Target, a bacterial Single Cache domain-containing protein: MLTRFVKLWMAGLFTLGLMSFPAQAAEHGSANEAKAMVQKAIDAMKKHGVEATVAEINKRDGQYQDRDLYVVVYDMNGKNLAHLNPKMVGKEMFDLTDIDGKFFIRERIELVKAKGKAWQDYKFINPTTKQIEPKSMYVEKFENVIVGCGIYK

Starting design, a 92-residue minibinder: MEKVKEKARELLRIEEKYLKGEISYEDLEEEYEKVVDEIEELTKNTKNKKIKVLVGSIISLFAYIDSEIDGALPFFVRRYSKWIKRDLKKLN

In silico complex, binder last:
Amino acid sequence: MLTRFVKLWMAGLFTLGLMSFPAQAAEHGSANEAKAMVQKAIDAMKKHGVEATVAEINKRDGQYQDRDLYVVVYDMNGKNLAHLNPKMVGKEMFDLTDIDGKFFIRERIELVKAKGKAWQDYKFINPTTKQIEPKSMYVEKFENVIVGCGIYK
Amino acid sequence: MEKVKEKARELLRIEEKYLKGEISYEDLEEEYEKVVDEIEELTKNTKNKKIKVLVGSIISLFAYIDSEIDGALPFFVRRYSKWIKRDLKKLN
């Protein structure tokens, strides 16, 4: 008797199990996690210097990349020093535009000049979903560089 | 100036071939990158603001091409083609 009910219940569980959990939308990093990534990079810059930390950030699958969180670094003239995409490293990005034509690197430079640290909203490709998504980046000036880590909204 | 314009027109031709389906995504990425590298070398010391804006538009599109943006790349190529053409006209 019990084994027959367990059999029917297990068949029901297999039916529920065939409702595969949809692949979750790419797990998003949080605002607190993004700030922590920037602080970790700045703490490393304080300890080991900017150049050594930039080299570490540019290592693939290192401690400065986690899910859709990645650390970026720019100089104050808009040159990229560290990026998730290695083909972007060293590019002059002052005049980059997002899909809406916004010069978001120029804005980023002005925000950190005025405030030292800020949240900046823009649109960019999410490397996990490969879609253009609204993004917010925490940015902080340290010495003559800008350290950022973005979240997708 | 004239070499930069010529290379930008070459990018526009590569973009057009992709939109017409004459080259693959992989061919687009490879051909675009080669010309971007040439444009960056030609313009690395420029102080001309109009050239910098043109190069910014080109690098912006390259970032979308290189990231293999899912399903929307032709839309970005069409939009940036219009901006690159406009930026080129401003170099007269």

The site on the target combines two lysines, K87 and K91, flanking the nonpolar M88, a loop stretch from D95 to G101 with exposed backbone groups, and a largely nonpolar patch around I125, P127 and I132. The binder meets it with helices 2, 3 and 4 and the loop joining the last two. From here on, target residues are labelled as such, and all others are the binder's.

Structures and outcomes alike are computer predictions, with binding scored by a model rather than measured. Each candidate is built from and compared with the reference, the best design so far.

## Candidate 1

Q: What do G56L in helix 3 and D70E and R79W in helix 4 do?

A: The candidate scores far below the reference. G56 only grazes target D95 and L96, D70 shares a backbone hydrogen bond with target K130, and R79 lies against target I99 and hydrogen-bonds to its backbone. The variant cannot be placed reliably, so crowding by leucine or tryptophan is only a possible cause.

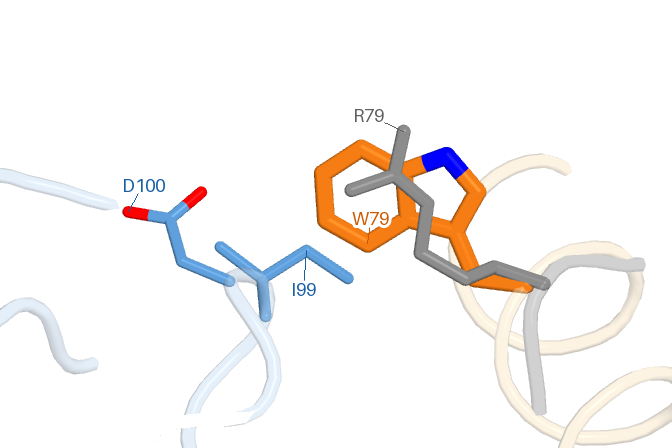
R79W laid onto the earlier design's pose, with the old side chain gray, the new one orange, and target I99 and D100 blue. The close-ups each come from a single predicted structure, whose polar contacts are dashed; the description keeps to bonds found in a majority of the models.

## Candidate 2

Q: How do E40D in helix 2, G56K and R79Q fare?

A: They score about level with the reference, which stays. The shorter D40 keeps the salt bridge to target K91, K56 reaches target E92 and D95, and Q79 loses the hold on target I99. The binder shifts, with Y64 replacing S60 as hydrogen-bond partner of the target T97 backbone. Gains and losses may cancel.

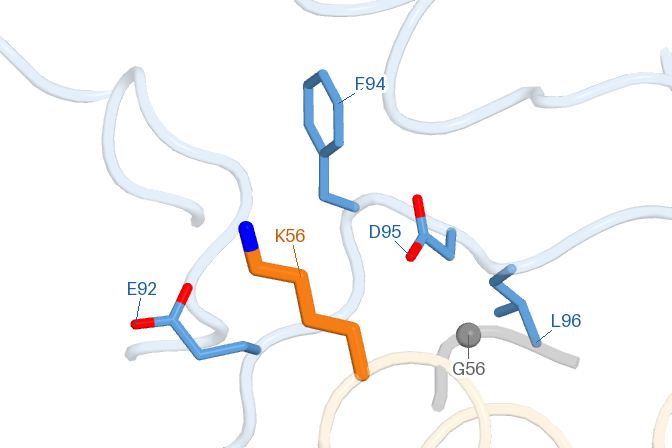
G56K with target E92, F94, D95 and L96.

## Candidate 3

Q: What about E33W in helix 2, K52Y in helix 3 and R79V?

A: This set lands far below the reference. No dependable pose emerges, but tryptophan cannot keep E33's salt bridge to target K87, and valine's side chain cannot hydrogen-bond to target I99. K52 hardly meets target D95. None of the mutations can be blamed alone.

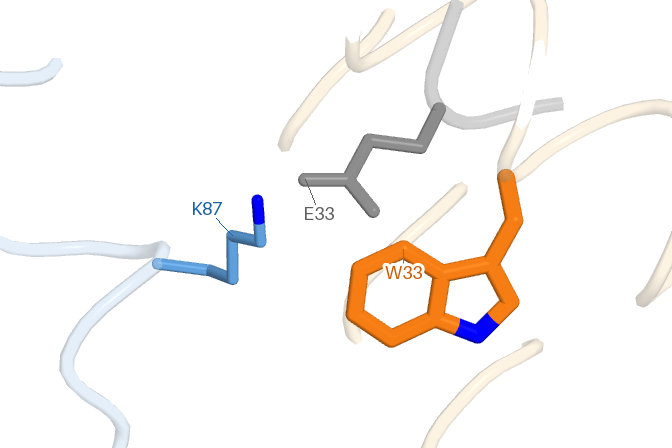
E33W with target K87.

## Candidate 4

Q: What follows from I69W in the loop and Y80I in helix 4?

A: The score falls far below the reference. I69 nestles against target I125 and I132, while Y80 hydrogen-bonds to target T97 and D98. The new geometry is uncertain. Tryptophan may be too large for its spot, and isoleucine lacks tyrosine's hydroxyl and reach.

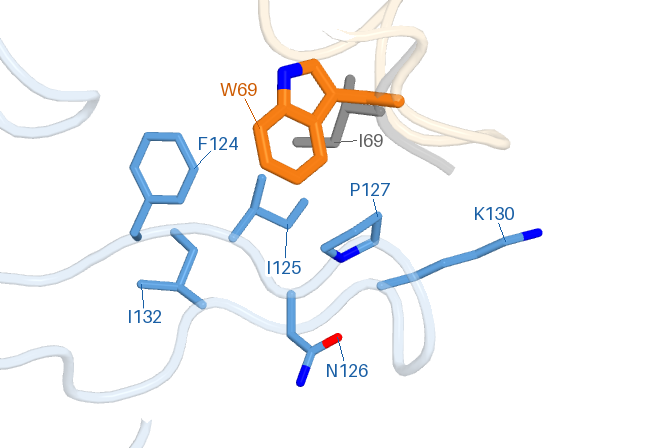
I69W with target F124, I125, N126, P127, K130 and I132.

## Candidate 5

Q: Where do K52R, R79Y and Y80H leave the design?

A: It scores below the reference. K52 is peripheral, but R79 and Y80 both bond to the backbone of target T97 to I99. Replacing them together may disturb those bonds, though there is no trustworthy pose to confirm it.

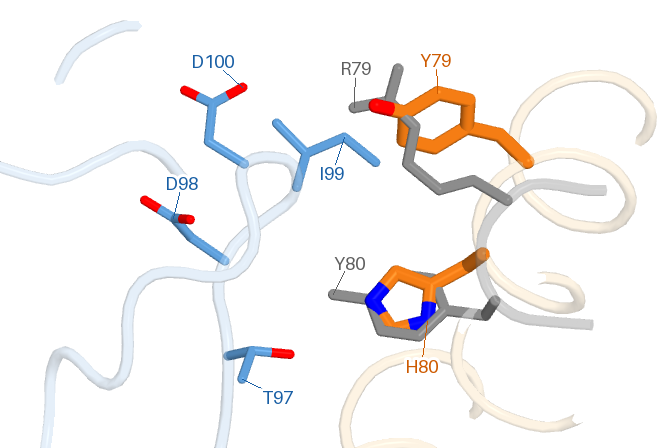
Y80H and R79Y with target T97, D98, I99 and D100.

## Candidate 6

Q: What happens with D66E in helix 3, plus F76E and R79K in helix 4?

A: The score is essentially unchanged, and the reference stays. E66 retains the links to target N85 and K87 and adds contact with target M88. E76 keeps target I132 but leaves target I99, which K79 touches without arginine's hydrogen bond. Y80 loses its backbone bonds as W83 gains one, suggesting an even trade overall.

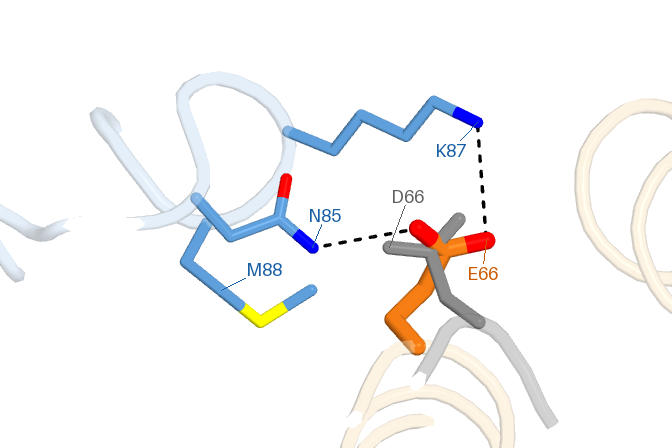
D66E with target N85, K87 and M88.

## Candidate 7

Q: What does F76V do alone?

A: It scores far above the reference and is carried forward. Phenylalanine touches target I99 and I132, whereas valine touches only target I99. Losing a contact does not explain the gain, but a compact nonpolar side chain may fit more easily than the ring.

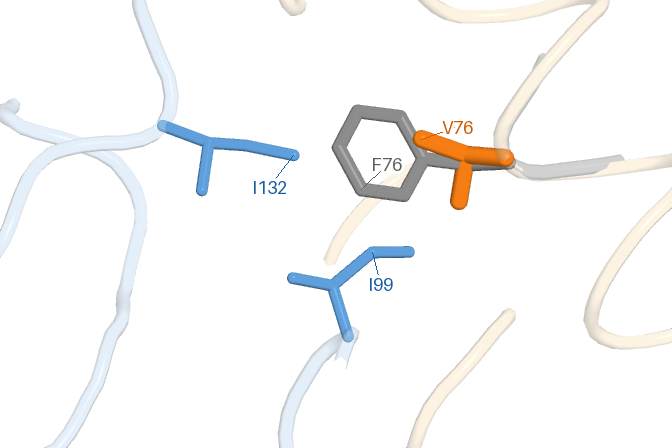
F76V with target I99 and I132.

## Candidate 8

Q: How does D70E fare by itself?

A: It scores on a par with the reference and is not kept. In this reference, D70 rests against target K130 and makes backbone hydrogen bonds with target K130 and Q131. E70 has no lasting contact, so those interactions appear dispensable.

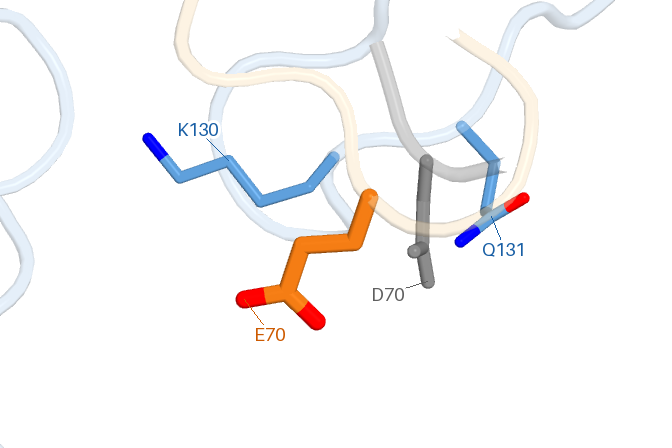
D70E with target K130 and Q131.

## Candidate 9

Q: What if V36L in helix 2 accompanies D70E?

A: The pair scores above the reference, and both mutations are kept. E70 again lets go of target K130 and Q131, while L36, like valine, only brushes target K91. Since D70E alone is neutral, the gain points to V36L, alone or in combination. The contacts do not explain it, though leucine generally suits helices better than valine.

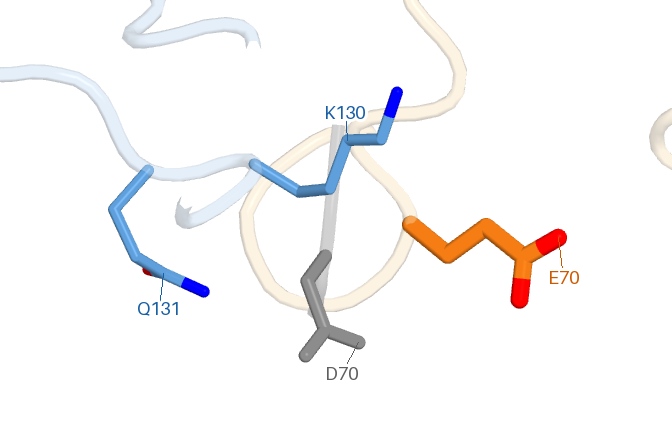
D70E beside target K130 and Q131.

## Candidate 10

Q: What comes of F62V in helix 3 and E68Q in the loop?

A: Together they score far below the reference. F62 spans target K87, M88 and K91, and E68 forms a salt bridge with target K130. Valine offers less surface and glutamine no charge. Either could matter, and the variant's placement is unresolved.

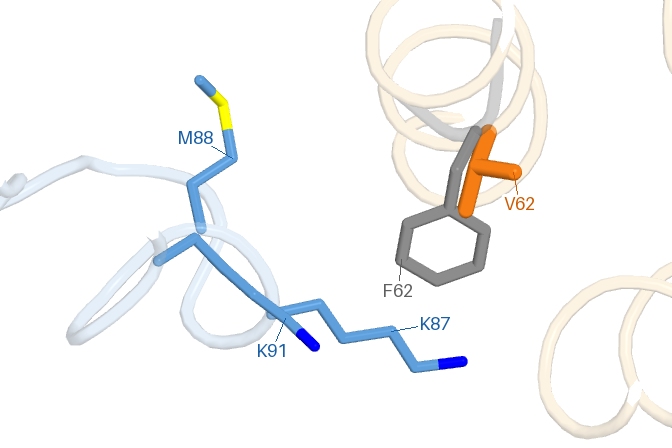
F62V with target K87, M88 and K91.

## Candidate 11

Q: How does the design respond to E33K?

A: Its score drops below the reference. K33 still lies against target K87, but the salt bridge is gone and like charges now meet. That probably accounts for the drop, despite a new hydrogen bond from Y64 to the target I99 backbone.

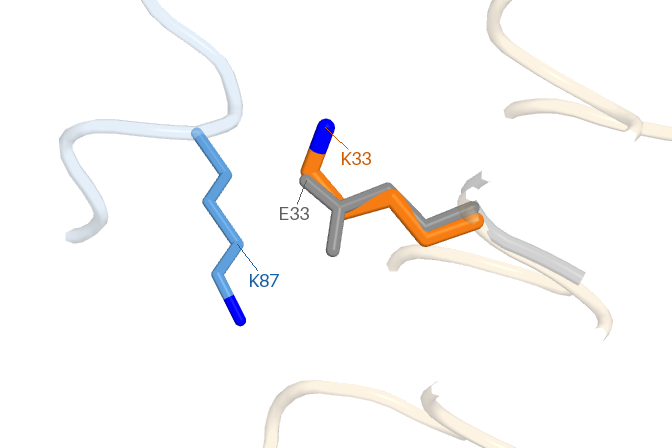
E33K with target K87.

## Candidate 12

Q: What do V53N and D66E, both in helix 3, bring?

A: This candidate comes in below the reference. V53 skims target D95 and R106, and N53 hydrogen-bonds to the latter. E66 preserves the contacts with target N85 and K87. Elsewhere, Y64 gains a bond to target I99 and I69 loses target I132. The added hydrogen bonds may not repay the lost nonpolar packing.

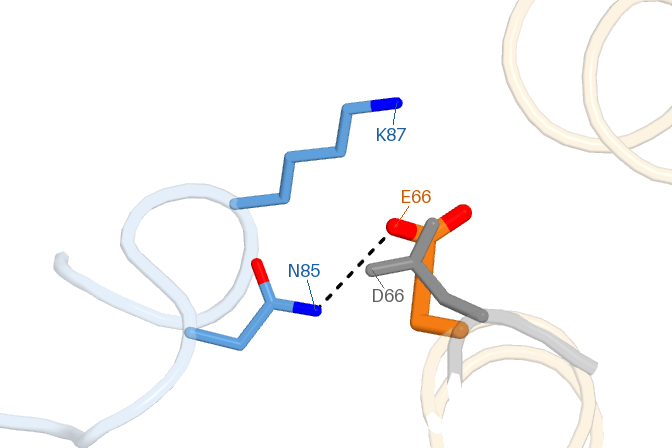
D66E with target N85 and K87.

## Candidate 13

Q: What is the effect of R79T?

A: It roughly ties with the reference, so R79 stays. Threonine still touches target I99 without bonding to its backbone, and A63 picks up target F124. Arginine's hydrogen bond seems inessential here.

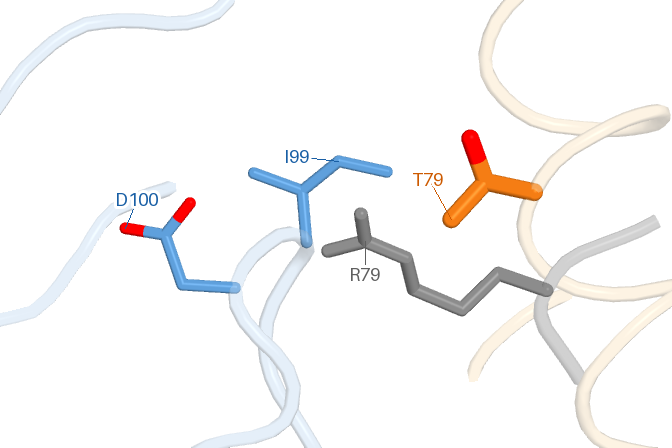
R79T with target I99 and D100.

## Candidate 14

Q: How does D37N in helix 2 compare?

A: It scores about the same as the reference and is left behind. D37 is only marginally in reach of target K91, and N37 has no stable partner, so this charge probably contributes little.

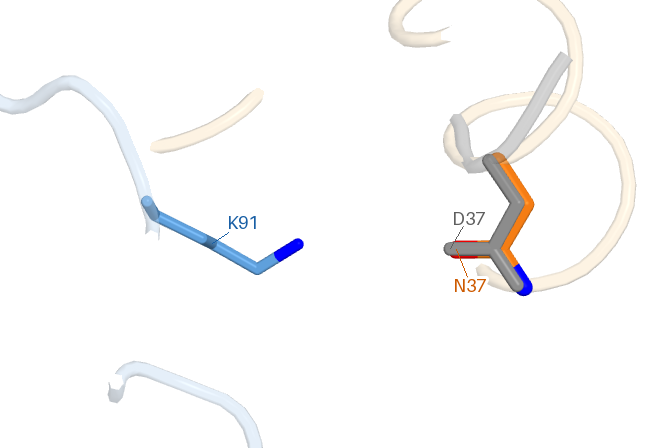
D37N with target K91.

## Candidate 15

Q: What results from E29K in helix 2, D66I in helix 3 and W83F in helix 4?

A: The trio scores above the reference and is kept. Positions 29 and 66 both give up salt bridges to target K87. I66 instead fits against target N85, K87 and M88, with a backbone hydrogen bond to the asparagine. F83 covers target I99 and G101 as tryptophan does.

Elsewhere, V53, A72 and F75 gain target F103, P127 and I125 respectively, while Y64, S67 and E68 lose target I132, I125 and K130. Nonpolar packing may outweigh the lost charge pairs, but no single mutation can take the credit.

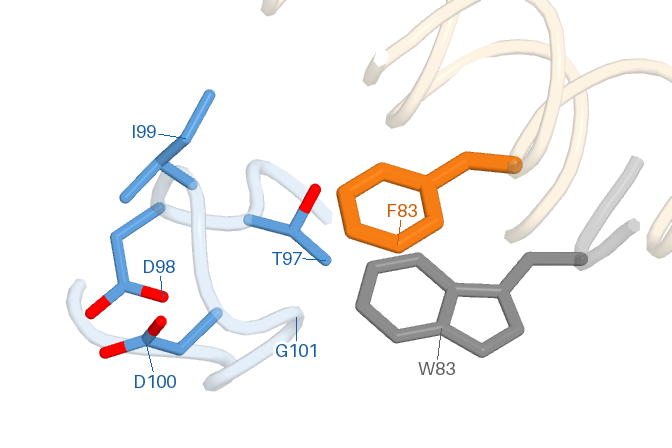
W83F with target T97, D98, I99, D100 and G101.

## The resulting design

Candidate 15 is the overall best. It carries E29K, V36L, D66I, D70E, F76V and W83F, scores far above the start, and has a confidently predicted interface.

Its sequence: MEKVKEKARELLRIEEKYLKGEISYEDLKEEYEKVLDEIEELTKNTKNKKIKVLVGSIISLFAYIISEIEGALPFVVRRYSKFIKRDLKKLN

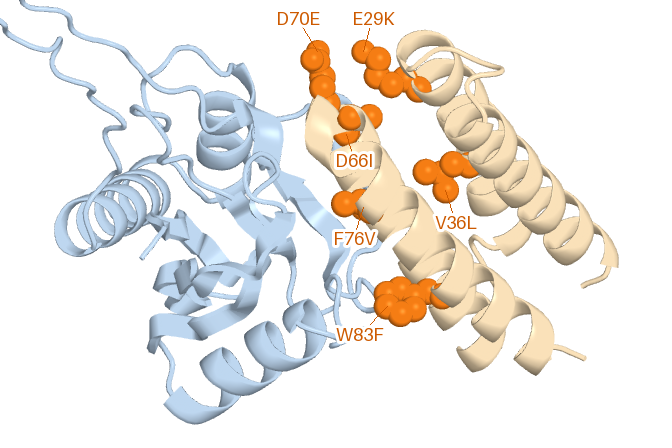
The whole final complex, with the target pale blue, the binder pale orange, and side chains that differ from the start as orange spheres.

## What this target wants

Around target K87, M88 and K91, the predictions favor nonpolar packing bordered by acids. F62, A63 and I66 supply the packing, while E33 and E40 pair with the lysines. The evidence for an acid is clearest at 33, whereas those at 29, 37 and 66 can be given up in the settings tried.

Along target L96 to G101, the favored design bonds to the backbone through the hydroxyls of S60 and Y80, sets I59 against target L96, and surrounds target I99 with F75, R79, Y80 and F83. Position 79 also tolerates threonine. Nonpolar I69 and A72 meet target P127, and V53 meets target F103. The predictions prefer valine to phenylalanine at 76 and, alongside E70, leucine to valine at 36, although neither position is a main contact in the final interface.

For predicted binding, avoid a positive charge at 33, and be wary of shrinking F62, replacing Y80, or putting tryptophan at 33, 69 or 79. Only the first warning rests on a single mutation, while the others come from combinations.